Side-chain swaps in a minibinder against Kocuria SdhE

The starting design is a helical minibinder of 76 residues, modelled against the FAD assembly factor SdhE from Kocuria.

Target sequence: MSDDVIFNPVQARSLRRSLATTDLALHRLWLRYLDHGGVVGELELEAYLHELLHLPAVERDRLMLIATTMLDARCPPFLPCTNELLGIDRTPEDRADRRN

Starting design: SVQEMVRGLLAAIRNQPDKAEEFLNGDLSKIMLDVDVEKMKIIYRILESEMKDLPQFEELMKTLNKAYDAFMKANQ

All structures and binding effects described here are computed, and none has been measured.

The binder lays two helices against a target helix, bearing L43, E46, A47 and H50, and the loop that follows, E51 to H54. From binder helix 1, Q3, V6 and R7 meet the loop. From helix 3, E38 and R45 meet the target helix, K39 and I43 touch target L52, and I42 spans helix and loop. Each variant is compared with the parent, the best design so far.

1. Problem: Binder V6, in helix 1, rests against target L53. What does V6W do? Solution: Predicted affinity decreases, and the parent stays. The variant has no reliable bound structure to inspect, but the indole may be too bulky for the space beside the loop.

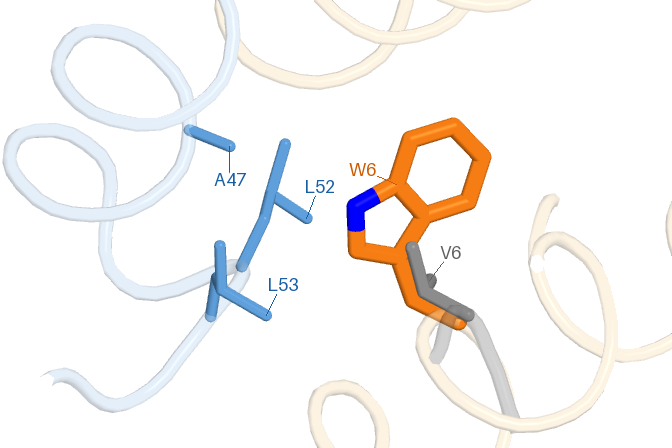
V6W beside target A47, L52 and L53, with the old side chain gray, the new one orange and target residues blue. Each close-up shows one of several predicted models, with close polar atoms joined by dashes; a bond that most other predictions lack is treated as absent in the text.

2. Problem: Binder I42, in helix 3, packs against target A47, H50 and L52. How does I42L fare? Solution: The swap is expected to hurt, so I42 is kept. The new contacts are uncertain. Since leucine matches isoleucine in size and hydrophobicity, the site probably depends on where the side chain branches.

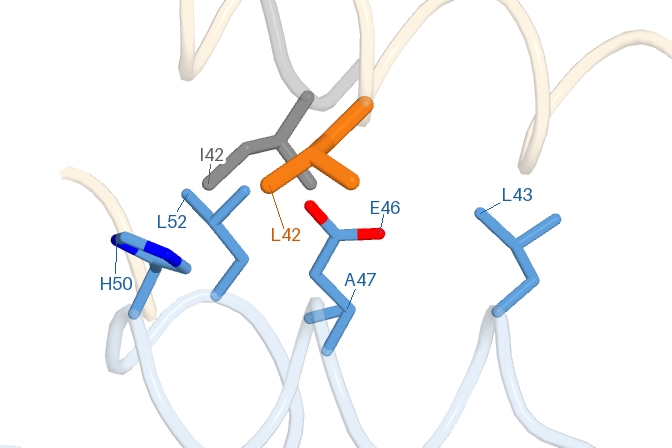
I42L among target L43, E46, A47, H50 and L52.

3. Problem: Binder R7 hydrogen-bonds to the backbone of target H54, while I42 touches target A47, H50 and L52. What follows from R7P with I42Y? Solution: Predicted affinity decreases sharply, and neither swap is retained. No convincing binding arrangement emerges. Proline could disrupt helix 1 and tyrosine could crowd the target, but their effects cannot be separated here.

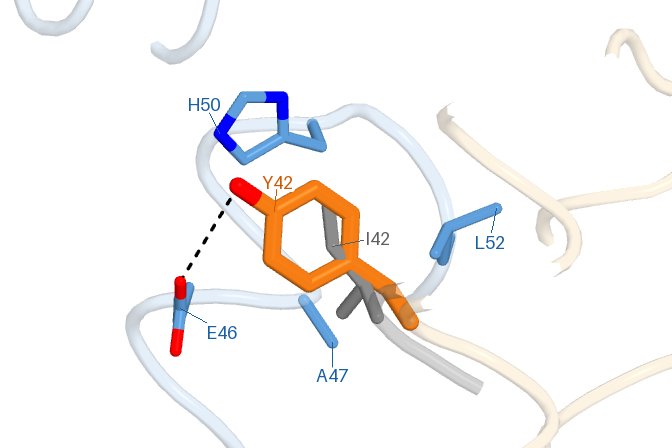
I42Y with target E46, A47, H50 and L52.

4. Problem: Binder S49, in helix 3, only grazes target L43. What is the effect of S49W? Solution: It is expected to hurt, and serine stays. The binder's placement becomes uncertain, so contacts offer no explanation. A large ring may simply fit poorly at this edge of the interface.

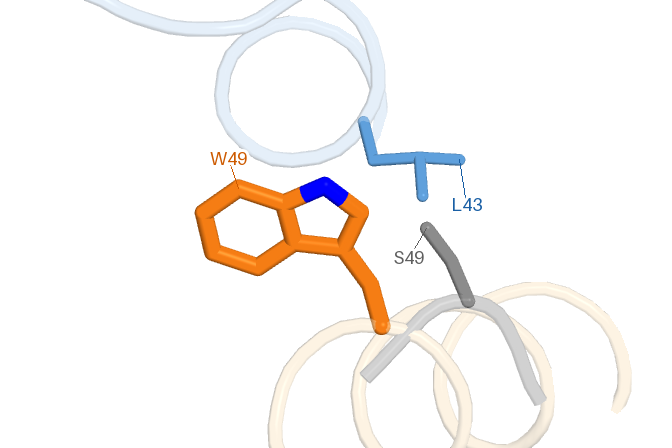
S49W next to target L43.

5. Problem: Binder Q3, near the start of helix 1, hydrogen-bonds to the backbone of target E51 and lies along E51 to H54. How does Q3P compare? Solution: Predicted affinity increases greatly, and this variant becomes the parent. P3 gives up E51 but still touches target L52, L53 and H54. Binder R7 gains a salt bridge to target E44 and contact with L53. Proline is often tolerated in a helix's first turn, and its compact, rigid ring plausibly seats the helix better against the loop.

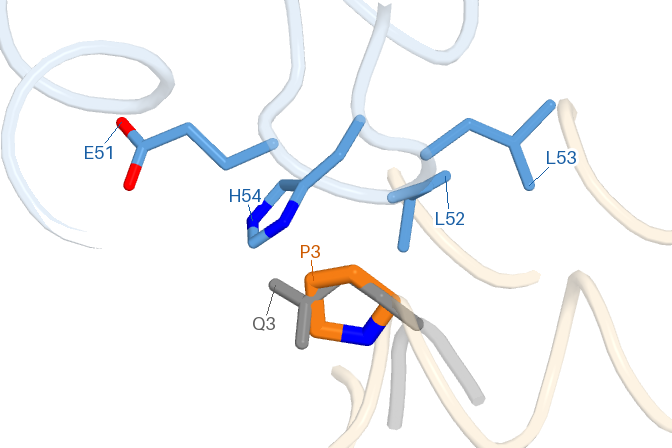
Q3P along target E51, L52, L53 and H54.

6. Problem: In the new parent, binder I42 contacts target E46, A47, H50 and L52. What happens with I42S? Solution: This swap is expected to hurt badly and is dropped. The variant cannot be placed with confidence. Small, polar serine probably leaves bare the nonpolar surface that isoleucine covers.

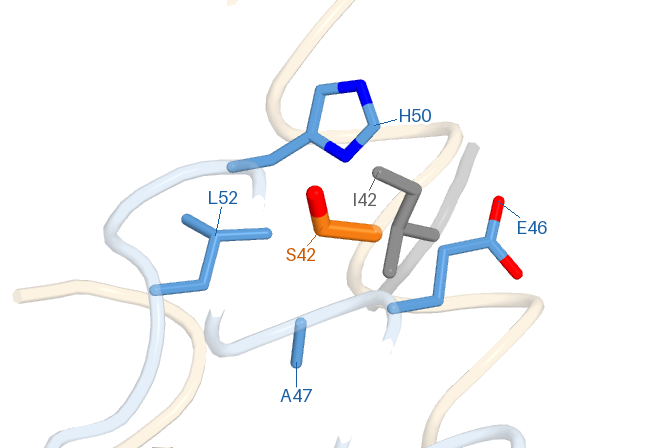
I42S laid onto the parent's pose, with target E46, A47, H50 and L52.

7. Problem: Binder K39 leans on target L52, which I42 also touches along with target E46, A47 and H50. What do K39R and I42Q do together? Solution: Predicted affinity decreases steeply, leaving the parent in place. There is no dependable model of the complex. A polar amide may suit position 42 poorly, although this pair alone cannot clear the arginine of blame.

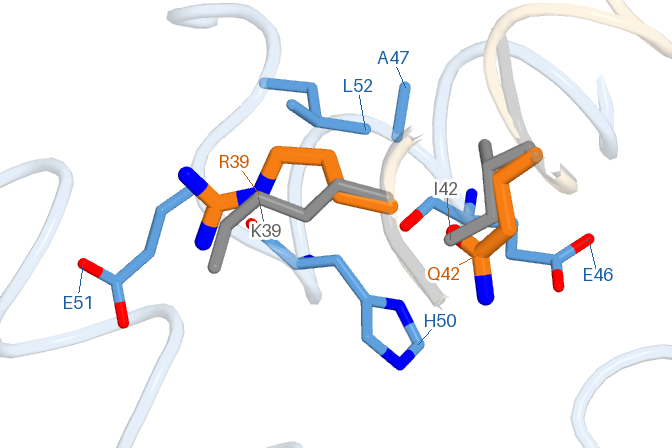
K39R and I42Q laid onto the parent's pose, near target E46, A47, H50, E51 and L52.

8. Problem: Binder K39, in helix 3, has target L52 as its one contact. What does K39Q change? Solution: The swap is expected to help and joins P3 in the parent. Q39 still touches L52 and adds a hydrogen bond to the backbone of target H50, while binder L10 loses contact with target L53. The amide's new bond likely outweighs that loss.

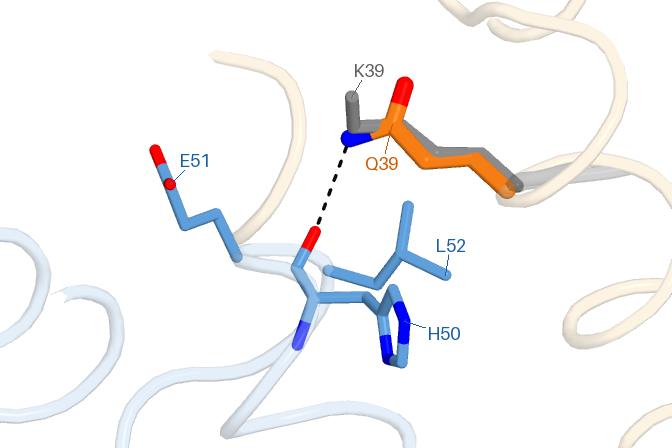
K39Q beside target H50, E51 and L52.

9. Problem: In this parent, binder E38 in helix 3 makes only glancing contact with target H50. How does E38Y fare? Solution: Predicted affinity is about unchanged, and E38 remains. Tyrosine does settle against H50, but that contact apparently adds little overall.

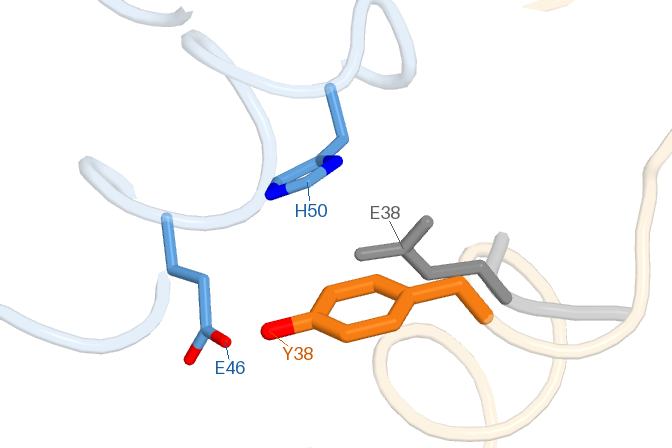
E38Y with target E46 and H50.

10. Problem: Binder Q39 hydrogen-bonds to the backbone of target H50 and touches L52. What does Q39T do? Solution: Predicted affinity decreases greatly, so glutamine stays. No trustworthy pose results. Threonine is probably too short to make the contacts of either glutamine or lysine, and its β-branching is less favorable in a helix.

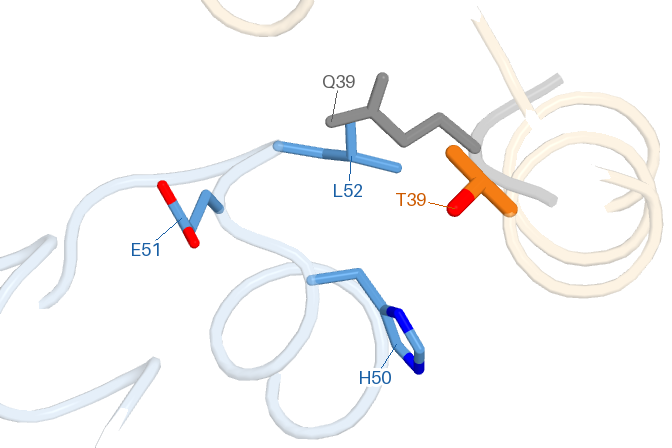
Q39T near target H50, E51 and L52.

11. Problem: Binder E38 still just brushes target H50. What comes of reversing its charge with E38K? Solution: The swap is expected to make little difference and is not adopted. Lysine rests against H50. With acidic, aromatic and basic side chains faring alike, position 38 appears tolerant.

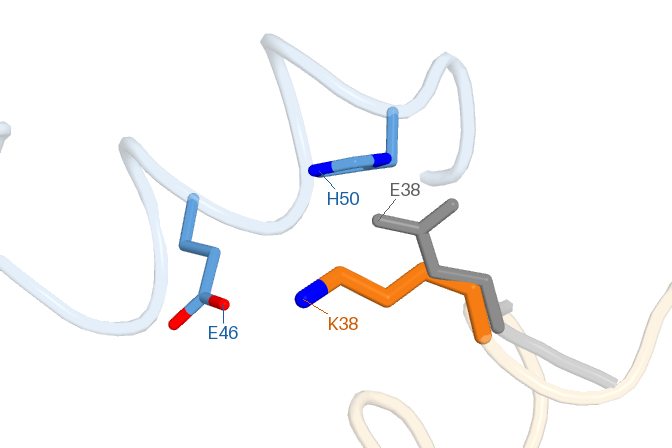
E38K with target E46 and H50.

12. Problem: In helix 1, binder E4 has no lasting target contact. Binder R7 forms a salt bridge with target E44, touches L53 and hydrogen-bonds to the H54 backbone. What is the result of E4F with R7E? Solution: Predicted affinity increases, and both swaps enter the parent. F4 packs against target V5 and H54. E7 lacks the salt bridge but keeps the L53 contact and backbone bond, adding packing and another hydrogen bond with H54. Binder V6 loses touch with target L53. Fuller engagement of H54 may explain the gain, though neither swap can be credited alone.

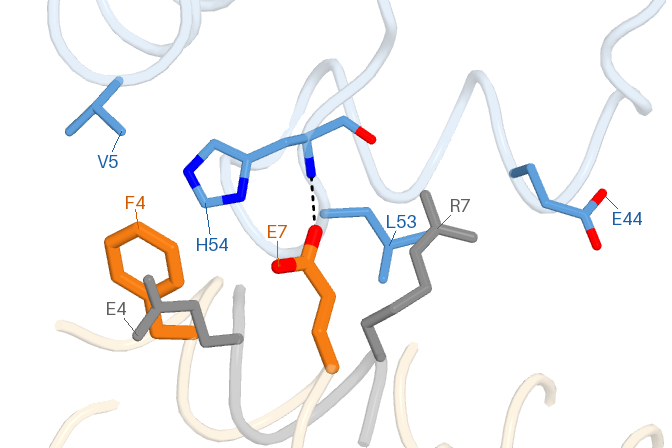
E4F and R7E with target V5, E44, L53 and H54.

13. Problem: Binder R45, in helix 3, lies against target L43 and forms a salt bridge with E46. How does R45Y compare? Solution: It is expected to hurt severely, and R45 is retained. The bound arrangement is unresolved. Tyrosine might cover a leucine, but it has no positive charge to pair with E46, a likely cause of the loss.

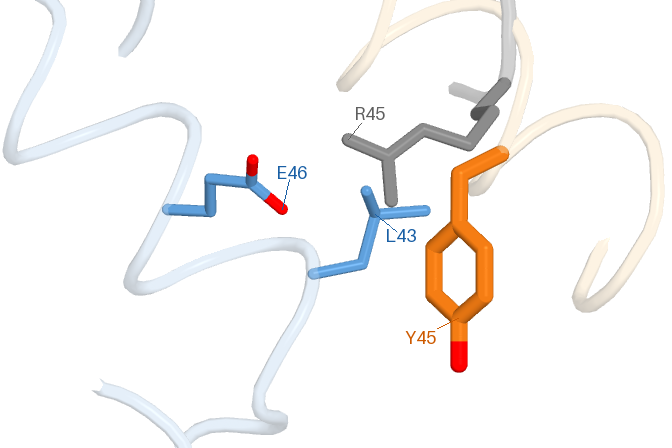
R45Y laid onto the parent's pose, beside target L43 and E46.

14. Problem: Binder I42 still sits against target E46, A47, H50 and L52. What does I42Q do by itself? Solution: Predicted affinity decreases sharply, and the parent stands. Q42 hydrogen-bonds to target E46 and touches E46 and H50, but leaves A47 and L52. The binder shifts, parting its E38 from target H50 and its I46 from target L43. The added hydrogen bond seems a poor trade for hydrophobic packing that holds helix 3 in position.

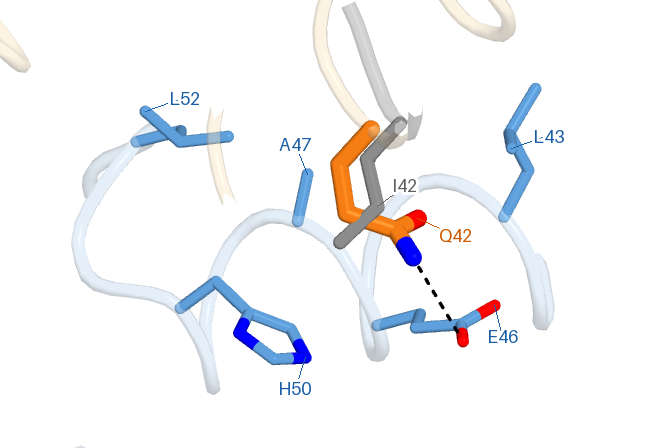
I42Q among target L43, E46, A47, H50 and L52.

15. Problem: Neither binder M5, in helix 1, nor A67, in helix 4, consistently touches the target. What follows from M5D with A67K? Solution: The pair is expected to hurt and is set aside. Neither new residue makes steady contact, yet binder P3 loses target L53 and H54, F4 loses target V5, and binder E38 comes near the like-charged target E46. One or both new charges may disturb how the binder's own helices pack, altering the interface indirectly.

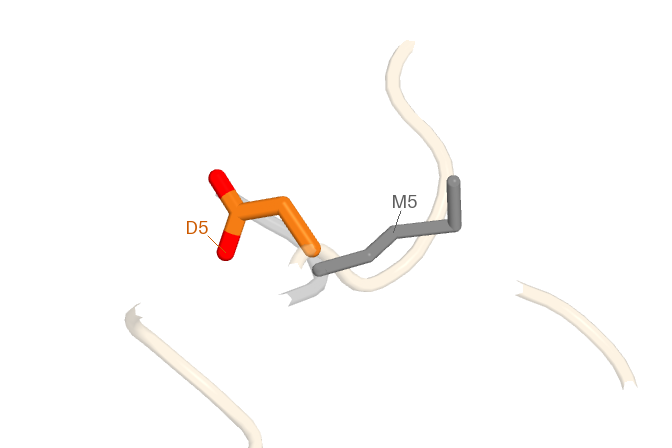
M5D, with no target residue near enough to be drawn.

16. Problem: In helix 3, binder R45 and I46 both touch target L43, and R45 also pairs with target E46. What do R45L and I46W do? Solution: Predicted affinity decreases greatly, and neither is kept. The binder takes a different pose, in which L45 has no stable target contact and W46 hydrogen-bonds to the backbone of target H50 while touching E51 and L52. The lost salt bridge, the added bulk or both may unseat the original arrangement.

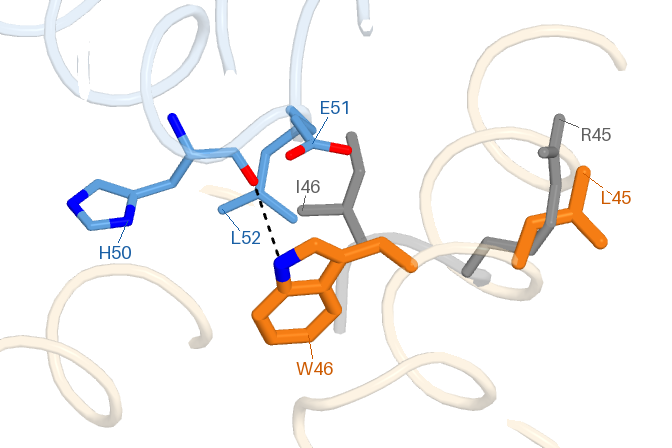
R45L and I46W near target H50, E51 and L52, with the parent laid onto the new pose.

The best design overall is variant 12, carrying Q3P, E4F, R7E and K39Q. Its predicted affinity is far higher than the starting design's, and its interface is modelled with confidence.

Final design: SVPFMVEGLLAAIRNQPDKAEEFLNGDLSKIMLDVDVEQMKIIYRILESEMKDLPQFEELMKTLNKAYDAFMKANQ

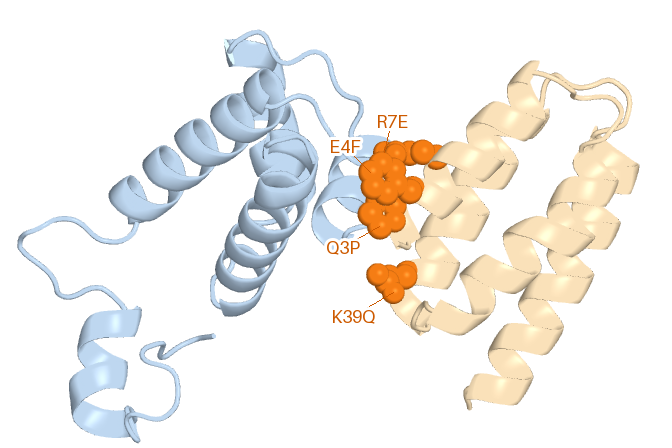
The final complex, with the target pale blue, the binder pale orange and side chains that differ from the start as orange spheres.

The predictions favor a binder that covers the target's nonpolar patch around A47, L52 and L53 and makes polar contacts around its rim. On binder helix 3, position 42 calls for isoleucine's shape as well as its hydrophobicity: serine and glutamine fare far worse, and even leucine falls short. Position 45 favors arginine, which reaches both target L43 and E46. Position 39 favors glutamine, long enough to touch target L52 and bond to the H50 backbone. Binder I43 and I46 add packing against target L52 and L43 respectively, while position 38 accepts varied chemistry.

On helix 1, the predictions favor a compact proline at position 3 against the loop, and an aromatic F4 together with a hydrogen-bonding E7 around target H54, with V6 resting on target L52. They disfavor tryptophan at binder positions 6 and 49, threonine at 39, the tested replacements of R45, and the paired charges at 5 and 67. New contacts are best judged together with those they displace, since both variants that gain a hydrogen bond while moving the binder out of its pose have much lower predicted affinity.